# Nanobody design against a bacterial cold shock-like protein

The target is a bacterial cold shock-like protein: MLDVLTKQTKSNHMMTGTIKTLTDKGYGFIAREGEAKDLFFHSKELVDVTFEELKIGDVVSFELVQSEKGPAATQVSRA

The starting nanobody, numbered sequentially rather than by an antibody scheme: DVQLVESGGGSVQAGGSLRLSCAASGKGFYADVMGWFRQAPGKEREGVAAGSFFKGRTYYADSVKGRFTVSLDNAENTVYLQMNSLKPEDTALYYCAAKVILVYDGEVTSEEWYWGQGTQVTVSS

Here is the predicted structure of the unmutated complex.
């Protein structure tokens, strides 16, 4: 069974944005160019970076996902 | 909505041990704090132990310090209570409680407490 099928770039929505807000409860918001509404992310979605290491203004890479509860960022890492 | 599923209650002799667990499940939430409260017949409900997922802070009632240990599993949204050196006065209905962050339409809409049904712990002499 090939890992290729699971590693194909399937509608990969890897985007970049800037950390706008970091709360003391382990979640924050990412500003994206051309978008009026900032994008929610939770610290559980971070990859290879901790929430404590993030600073407002950091550029991050992430995947935009749509759920029945709305848009959110996943696979969030420093760009 | 969020549901809490408790397990681990039972009967034990004084000096014994029990381990409670409670998992939070649902959609559109992130657990912030989880912990344990208890209520004995004729008494007010009291906090026993709790932990915060993000910063790892813990709280213990004075009556259980050194005997009870709370721990968290962030990946499973689960809280545990290891109860050692149990005393008859620990007999109570133990409730799991979780403070969660609710997310809707990409927004944090509220922070709310949810409660389990309770699990009985009975410690006999």
């Amino acid at each position: 069974m090939l890992d290729v099928l699971t590693k194909q770039t399937k509608s990969n929505h890897m985007m970049t944005g800037t950390i706008k807000t970091l709360t003391d409860k382990g979640y924050g918001f990412i500003a994206r160019e051309g978008e009026a509404k900032d994008l929610f992310f939770h610290s559980k979605e971070l990859v290879d970076v901790t929430f404590e290491e993030l600073k407002i203004g950091d550029v991050v890479s992430f995947e935009l996902v749509q759920s029945e509860k709305g848009p959110a960022a996943t696979q969030v890492s420093r760009a | 909505d969020v549901q809490l599923v408790e397990s681990g209650g039972g009967s034990v002799q004084a000096g014994g041990s029990l381990r409670l667990s409670c998992a939070a499940s649902g959609k559109g939430f992130y657990a912030d704090v989880m912990g344990w409260f208890r209520q004995a017949p004729g008494k007010e409900r009291e906090g026993v132990a709790a932990g915060s997922f993000f910063k790892g802070r813990t709280y213990y009632a004075d009556s259980v310090k050194g005997r009870f240990t709370v721990s968290l599993d962030n990946a499973e949204n689960t809280v545990y209570l290891q109860m050692n050196s149990l005393k008859p006065e620990d007999t109570a209905l133990y409730y799991c409680a979780a403070k969660v962050i609710l997310v809707y339409d990409g927004e944090v809409t509220s922070e709310e407490w949810y409660w389990g049904q309770g699990t009985q712990v009975t410690v006999s002499s």

All structures and outcomes here are computed predictions, untested by experiment.

## 1. G28H/A31L

Which direction does predicted binding move with G28H/A31L?

Upward. The starting design has no reliable pose, whereas this candidate settles onto the target. In CDR1, H28 rests against target E68 and hydrogen-bonds to its backbone, while L31 finds no lasting partner. Histidine looks the likelier contributor, but the changes arrive together. This candidate becomes the parent, on which further changes are made.

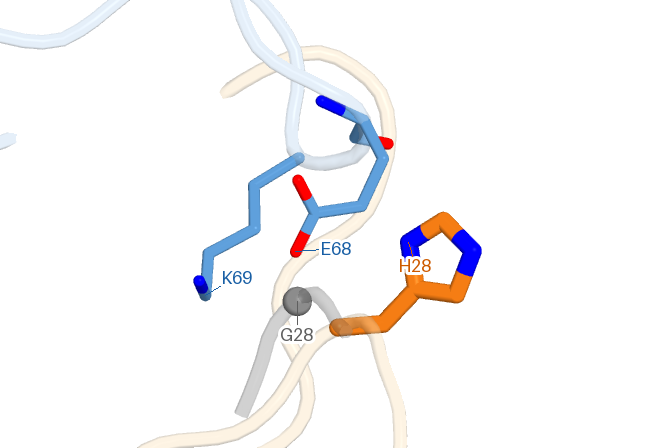
G28H near target E68 and K69, with the old side chain gray, the new one orange and target residues blue. Only one of the repeated predictions is pictured each time, with dashes for its possible hydrogen bonds; the text counts only contacts that most of the models share.

## 2. F29I/S52I

Would F29I/S52I be a gain or a loss for binding?

A predicted gain. Binder position 29 only grazes target K69 with either side chain, and binder position 52, in CDR2, has no stable target contact before or after. The contacts do not explain the improvement. Both isoleucines join the parent.

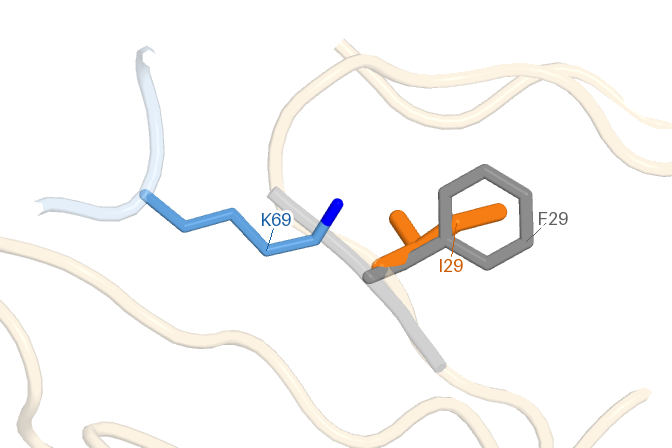
F29I beside target K69.

## 3. D32E

Would you expect D32E to help the binder engage the target?

Yes, it is predicted to help. In CDR1, E32 still lies against target K25, though without aspartate's salt bridge. Elsewhere, the binder's L31 backbone gains a hydrogen bond to target H42, and binder K55 meets target E52. The longer side chain may let the neighboring loops sit more comfortably. E32 is carried forward.

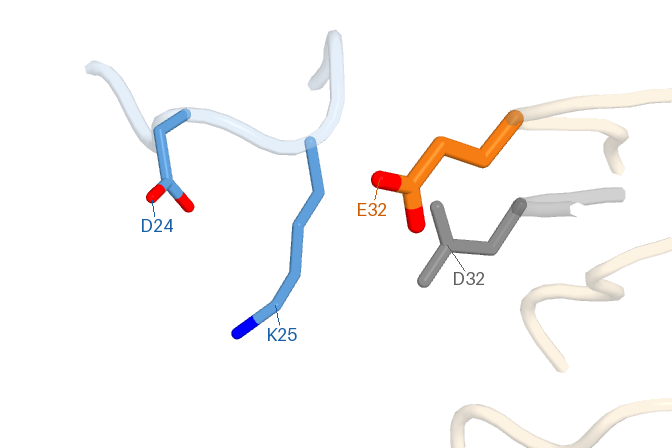
D32E with target D24 and K25.

## 4. H28G/Y30P

Does the H28G/Y30P candidate hold the target more tightly?

Seemingly not; its modelled grip loosens greatly, and no dependable pose remains. In the parent, H28 bonds to the backbone of target E68, and Y30 nestles among target F40, H42, K44 and K69. Glycine and proline remove those aromatic rings and may also reshape CDR1. The parent stays.

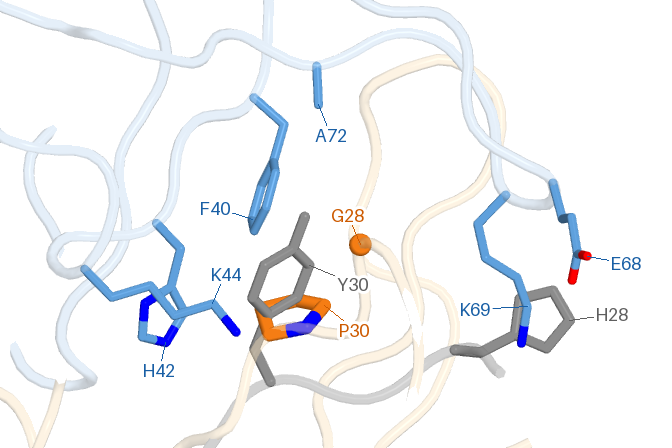
Y30P and H28G with target F40, H42, K44, E68, K69 and A72.

## 5. I101Q/E107D

Is I101Q/E107D an upgrade?

Yes, a large predicted upgrade. In CDR3, Q101 keeps isoleucine's contact with target Y27 and adds hydrogen bonds to target H42 and the K25 backbone. An amide can both donate and accept such bonds, which plausibly suits this partly polar patch. The shorter D107 retains the salt bridge to target K37 but no longer lies against it.

Elsewhere, binder Y30 gains a hydrogen bond to target E45, and framework residues N74 and N77 reach target K44, while binder L31 loses its backbone bond to H42. Neither change is tested alone, and both enter the parent.

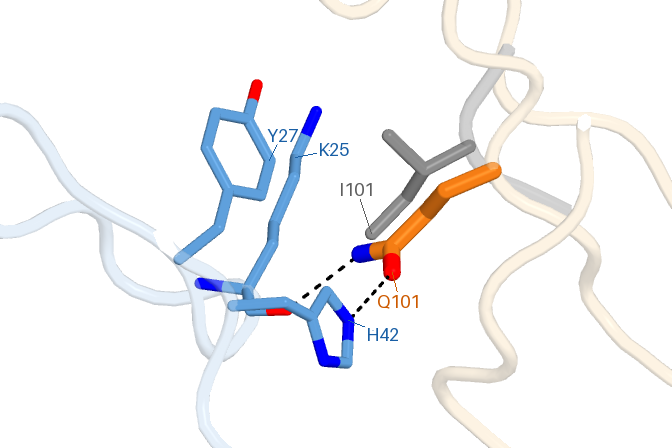
I101Q with target K25, Y27 and H42.

## 6. G106W

After G106W, does binding go down?

Yes, it is predicted to fall sharply. G106 in CDR3 forms a backbone-to-backbone hydrogen bond with target K69. Tryptophan trades this for contact with target K37, G70 and P71, while binder H28 leaves target E68 and binder Y30 loses its bond to target E45. The bulky ring probably disrupts a close backbone approach that glycine allows. The parent keeps G106.

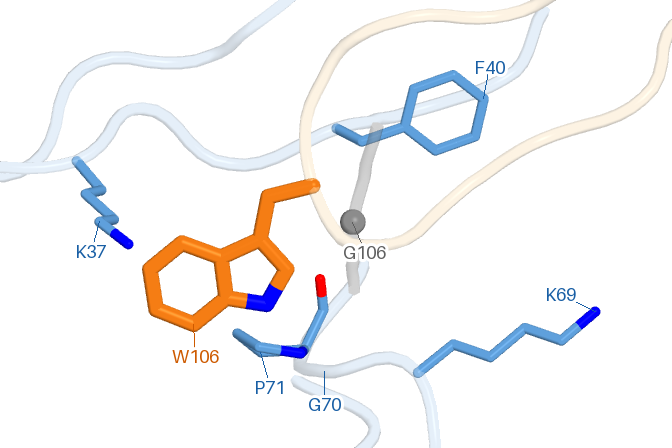
G106W with target K37, F40, K69, G70 and P71.

## 7. Y104R/E111D

Which way does predicted binding move with Y104R/E111D?

Downward. CDR3 position 104 merely brushes target K69 either way. D111 keeps a salt bridge to target K25 but loses glutamate's close fit against it and the hydrogen bond to target Y27, perhaps for lack of reach. Binder K99 now sits near the like-charged K25. Binder H28 also loses its bond to target E68, and binder D107 its bridge to target K37. Either change could be responsible, and neither is kept.

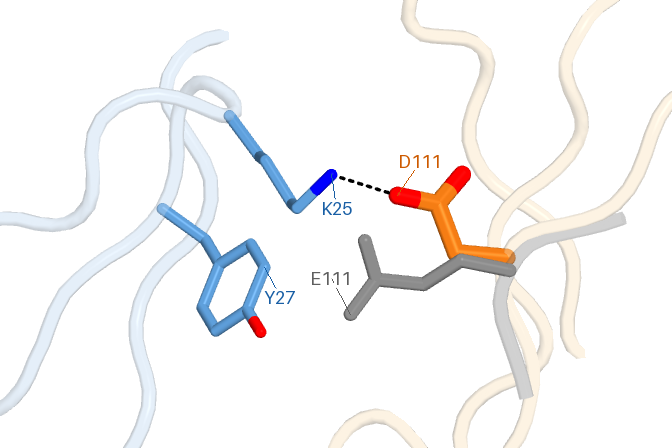
E111D with target K25 and Y27.

## 8. L31N/G56V

Does L31N/G56V bring a gain or a loss in binding?

A large predicted loss. Before and after, binder positions 31 and 56 only skim target H42 and E52, respectively, so their own contacts explain little. New contacts form elsewhere, but binder H28 parts from target E68 and binder Y30 loses its bond to target E45. An indirect effect on loop shape is possible, since valine restricts the backbone more than glycine. The parent is unchanged.

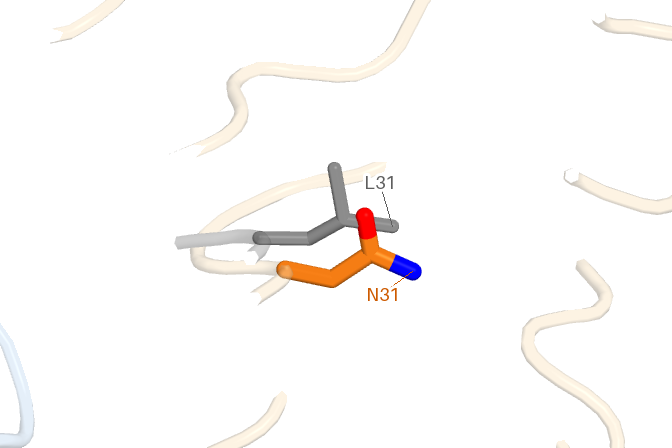
L31N, with no target residue close enough to be drawn.

## 9. E32Q/Q101P

Should E32Q/Q101P help the binder engage the target?

No, it is expected to hinder engagement severely. Q32 stays against target K25 and gains a hydrogen bond to its backbone. P101 still touches target Y27 but loses glutamine's bonds to target K25 and H42. In CDR1, the bonds to target E68 and E45 give way to other contacts. This fits a useful role for the amide at 101, although E32Q may share the blame. Both changes are dropped.

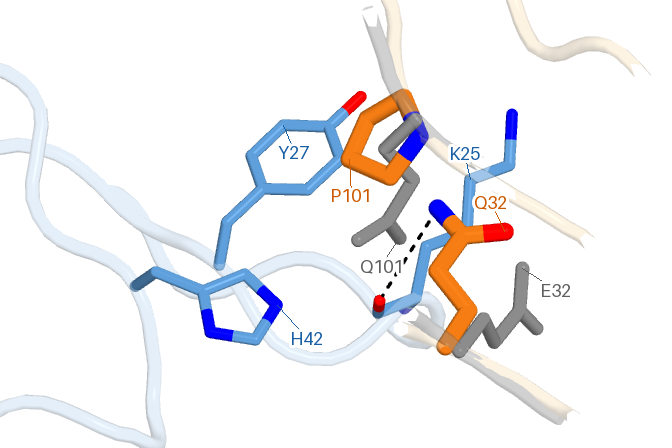
Q101P and E32Q with target K25, Y27 and H42.

## 10. H28F/K55Y

Does H28F/K55Y give a tighter hold on the target?

Seemingly not; the predicted hold is much looser. The pose shifts, and F28, whose ring cannot hydrogen-bond as histidine's does, lies against target S67 instead of E68. Y55 still meets target E52 but lacks lysine's complementary charge. Binder Y30 loses its bond to target E45 and its contact with K69, and binder E32 leaves target K25. Either change might drive the shift. The parent stands.

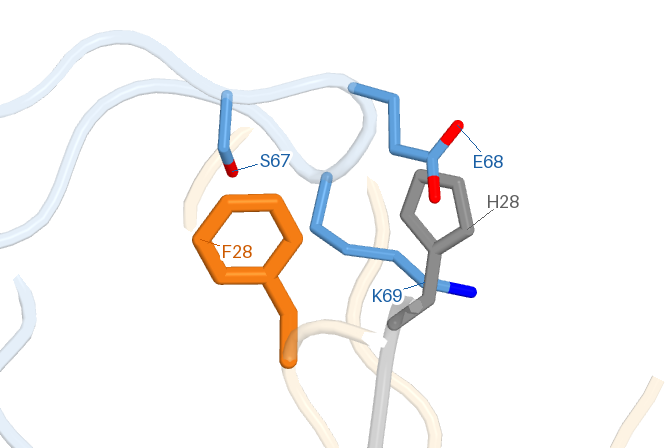
H28F with target S67, E68 and K69, the old binder laid onto the new pose.

## 11. F54N/G56R

Does F54N/G56R count as an upgrade?

No, it is a major predicted downgrade. In CDR2, F54 spreads across target D24, K25, G26 and F51, whereas the smaller, polar N54 reaches only G26. R56 finds no steady partner where glycine grazed target E52, and binder Y30 loses its bond to target E45. Lost aromatic packing is a likely cause, though this is also another setback involving replacement of G56. Neither change is kept.

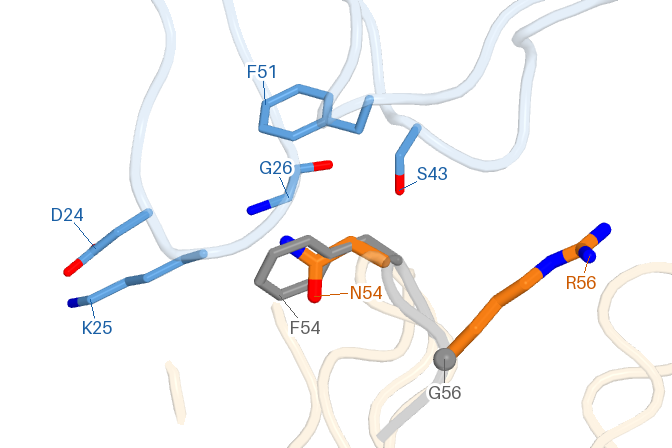
F54N and G56R with target D24, K25, G26, S43 and F51.

## 12. H28G

Does binding drop after H28G alone?

Yes, predicted binding drops. G28 makes a backbone hydrogen bond to target K69 but gives up histidine's hold on target E68. Binder Y30 loses its bond to target E45 and its contact with K69, and the salt bridge to target K37 passes from binder D107 to D105. This isolates a benefit of H28 and suggests that Y30P adds to the larger loss in candidate 4. The parent keeps H28.

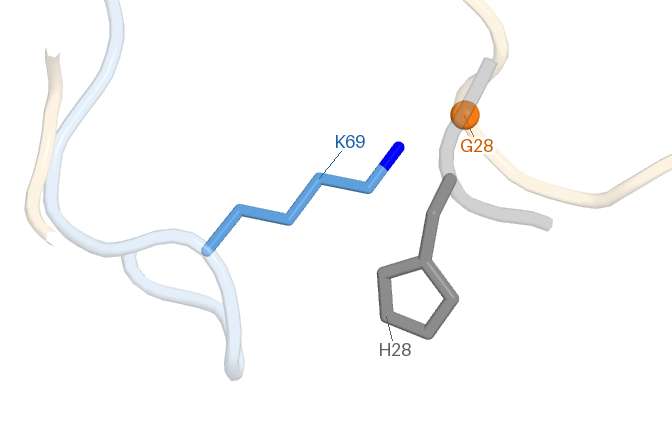
H28G with target K69, the old binder laid onto the new pose.

## 13. Y30F/L31V

In which direction does Y30F/L31V take predicted binding?

Steeply downward. Y30 contacts target F40, H42, K44, E45 and K69, hydrogen-bonding to E45. Without the hydroxyl, F30 retains only H42 and K44. V31 loses leucine's faint touch on H42, and binder N74 no longer rests against K44. The hydroxyl may help seat the ring, but L31V prevents a clean attribution. The parent stays.

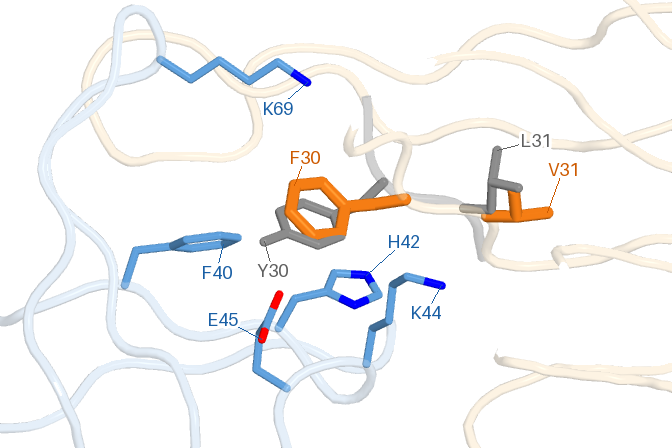
Y30F and L31V with target F40, H42, K44, E45 and K69.

## 14. Y30E/F54H

Would Y30E/F54H be a gain or a loss for binding?

A heavy predicted loss, leaving no trustworthy pose. Glutamate puts a negative charge where tyrosine meets target F40 and E45, and histidine puts a more polar ring where phenylalanine meets target F51. Both are plausible mismatches, but without a pose there are no new contacts to check. Both changes are discarded.

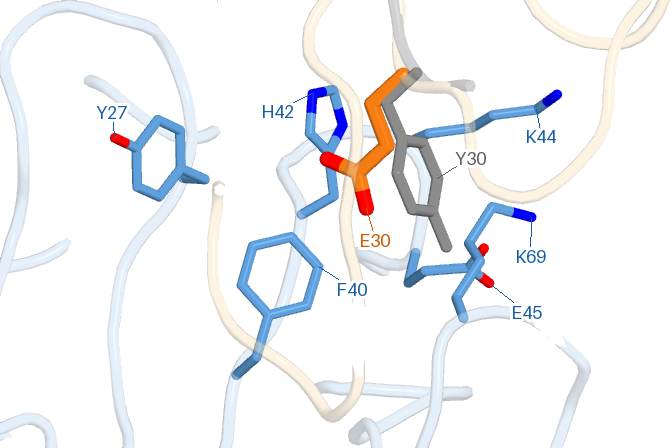
Y30E with target Y27, F40, H42, K44, E45 and K69, the candidate laid onto the parent's pose.

## 15. Y30E/K55D

Would you expect Y30E/K55D to help engagement?

No, it is predicted to hinder it greatly, and again no reliable pose emerges. In the parent, Y30 touches target E45 and K55 touches target E52, so each new acid could face a like charge. Y30E is shared with candidate 14 and is a natural suspect, though it is not tested alone. The parent is retained.

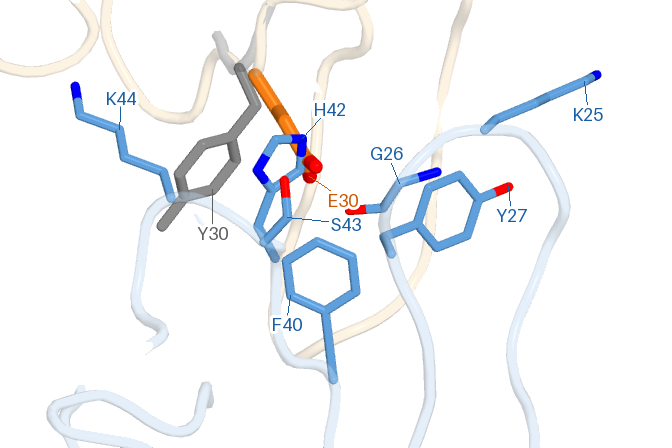
Y30E with target K25, G26, Y27, F40, H42, S43 and K44, the candidate laid onto the parent's pose.

## 16. E111Q

Does the E111Q candidate hold the target more tightly?

Seemingly not; its computed grip weakens greatly. E111 lies along target K25, forms a salt bridge with it and hydrogen-bonds to target Y27. Glutamine, similar in size but neutral, hardly reaches K25, and the CDR1 bonds to target E68 and E45 also disappear. Charge appears important here, consistent with the milder loss in candidate 7, where aspartate keeps the bridge. The parent keeps E111.

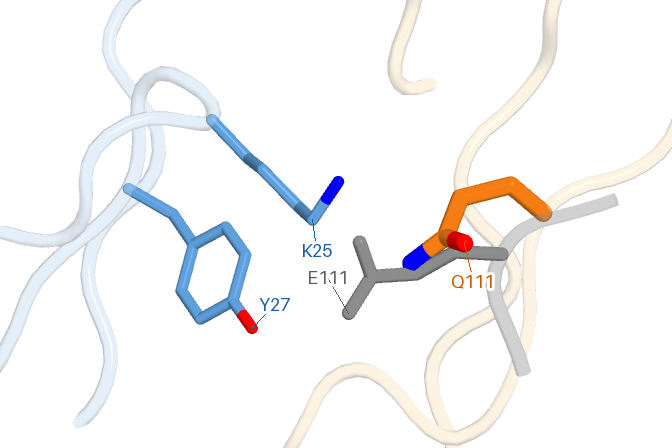
E111Q with target K25 and Y27.

## What this target wants from a binder

The best design is candidate 5, carrying G28H/F29I/A31L/D32E/S52I/I101Q/E107D. It has a confidently modelled interface and is predicted to bind far better than the start.

Its sequence: DVQLVESGGGSVQAGGSLRLSCAASGKHIYLEVMGWFRQAPGKEREGVAAGIFFKGRTYYADSVKGRFTVSLDNAENTVYLQMNSLKPEDTALYYCAAKVQLVYDGDVTSEEWYWGQGTQVTVSS

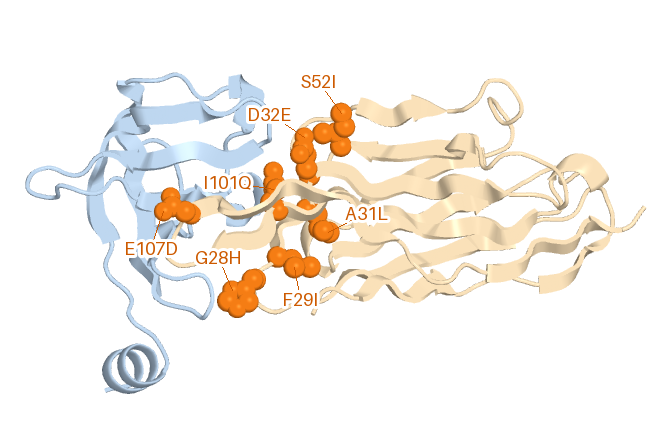
The whole final complex, with the target pale blue, the binder pale orange and side chains that differ from the start as orange spheres.

In CDR1, the predictions favor rings that can also hydrogen-bond: histidine at 28 against target E68, and tyrosine at 30 among target F40, H42, K44, E45 and K69. They prefer glutamate to aspartate at 32, beside target K25. In CDR2, they favor a hydrophobic ring at 54 against target D24 to G26 and F51, with lysine at 55 beside target E52.

In CDR3, they favor glutamine at 101 for target H42 and the K25 backbone, glycine at 106 beside target K69, an acid at 107 for target K37, and glutamate at 111 for target K25 and Y27. Binder V103 and V108 cover target F40, and framework N74 and N77 meet target K44, though none of these is varied.

The predictions disfavor stripping the side chain from binder position 28, adding bulk at 106 and neutralizing 111, each shown by a single change. Paired changes warn, less directly, against replacing binder Y30, F54 or G56, putting proline at 101, or placing acids opposite target E45 and E52. Many weaker candidates lose the bond between binder Y30 and target E45 through changes elsewhere, so any new contact is best weighed against what it disturbs across the interface.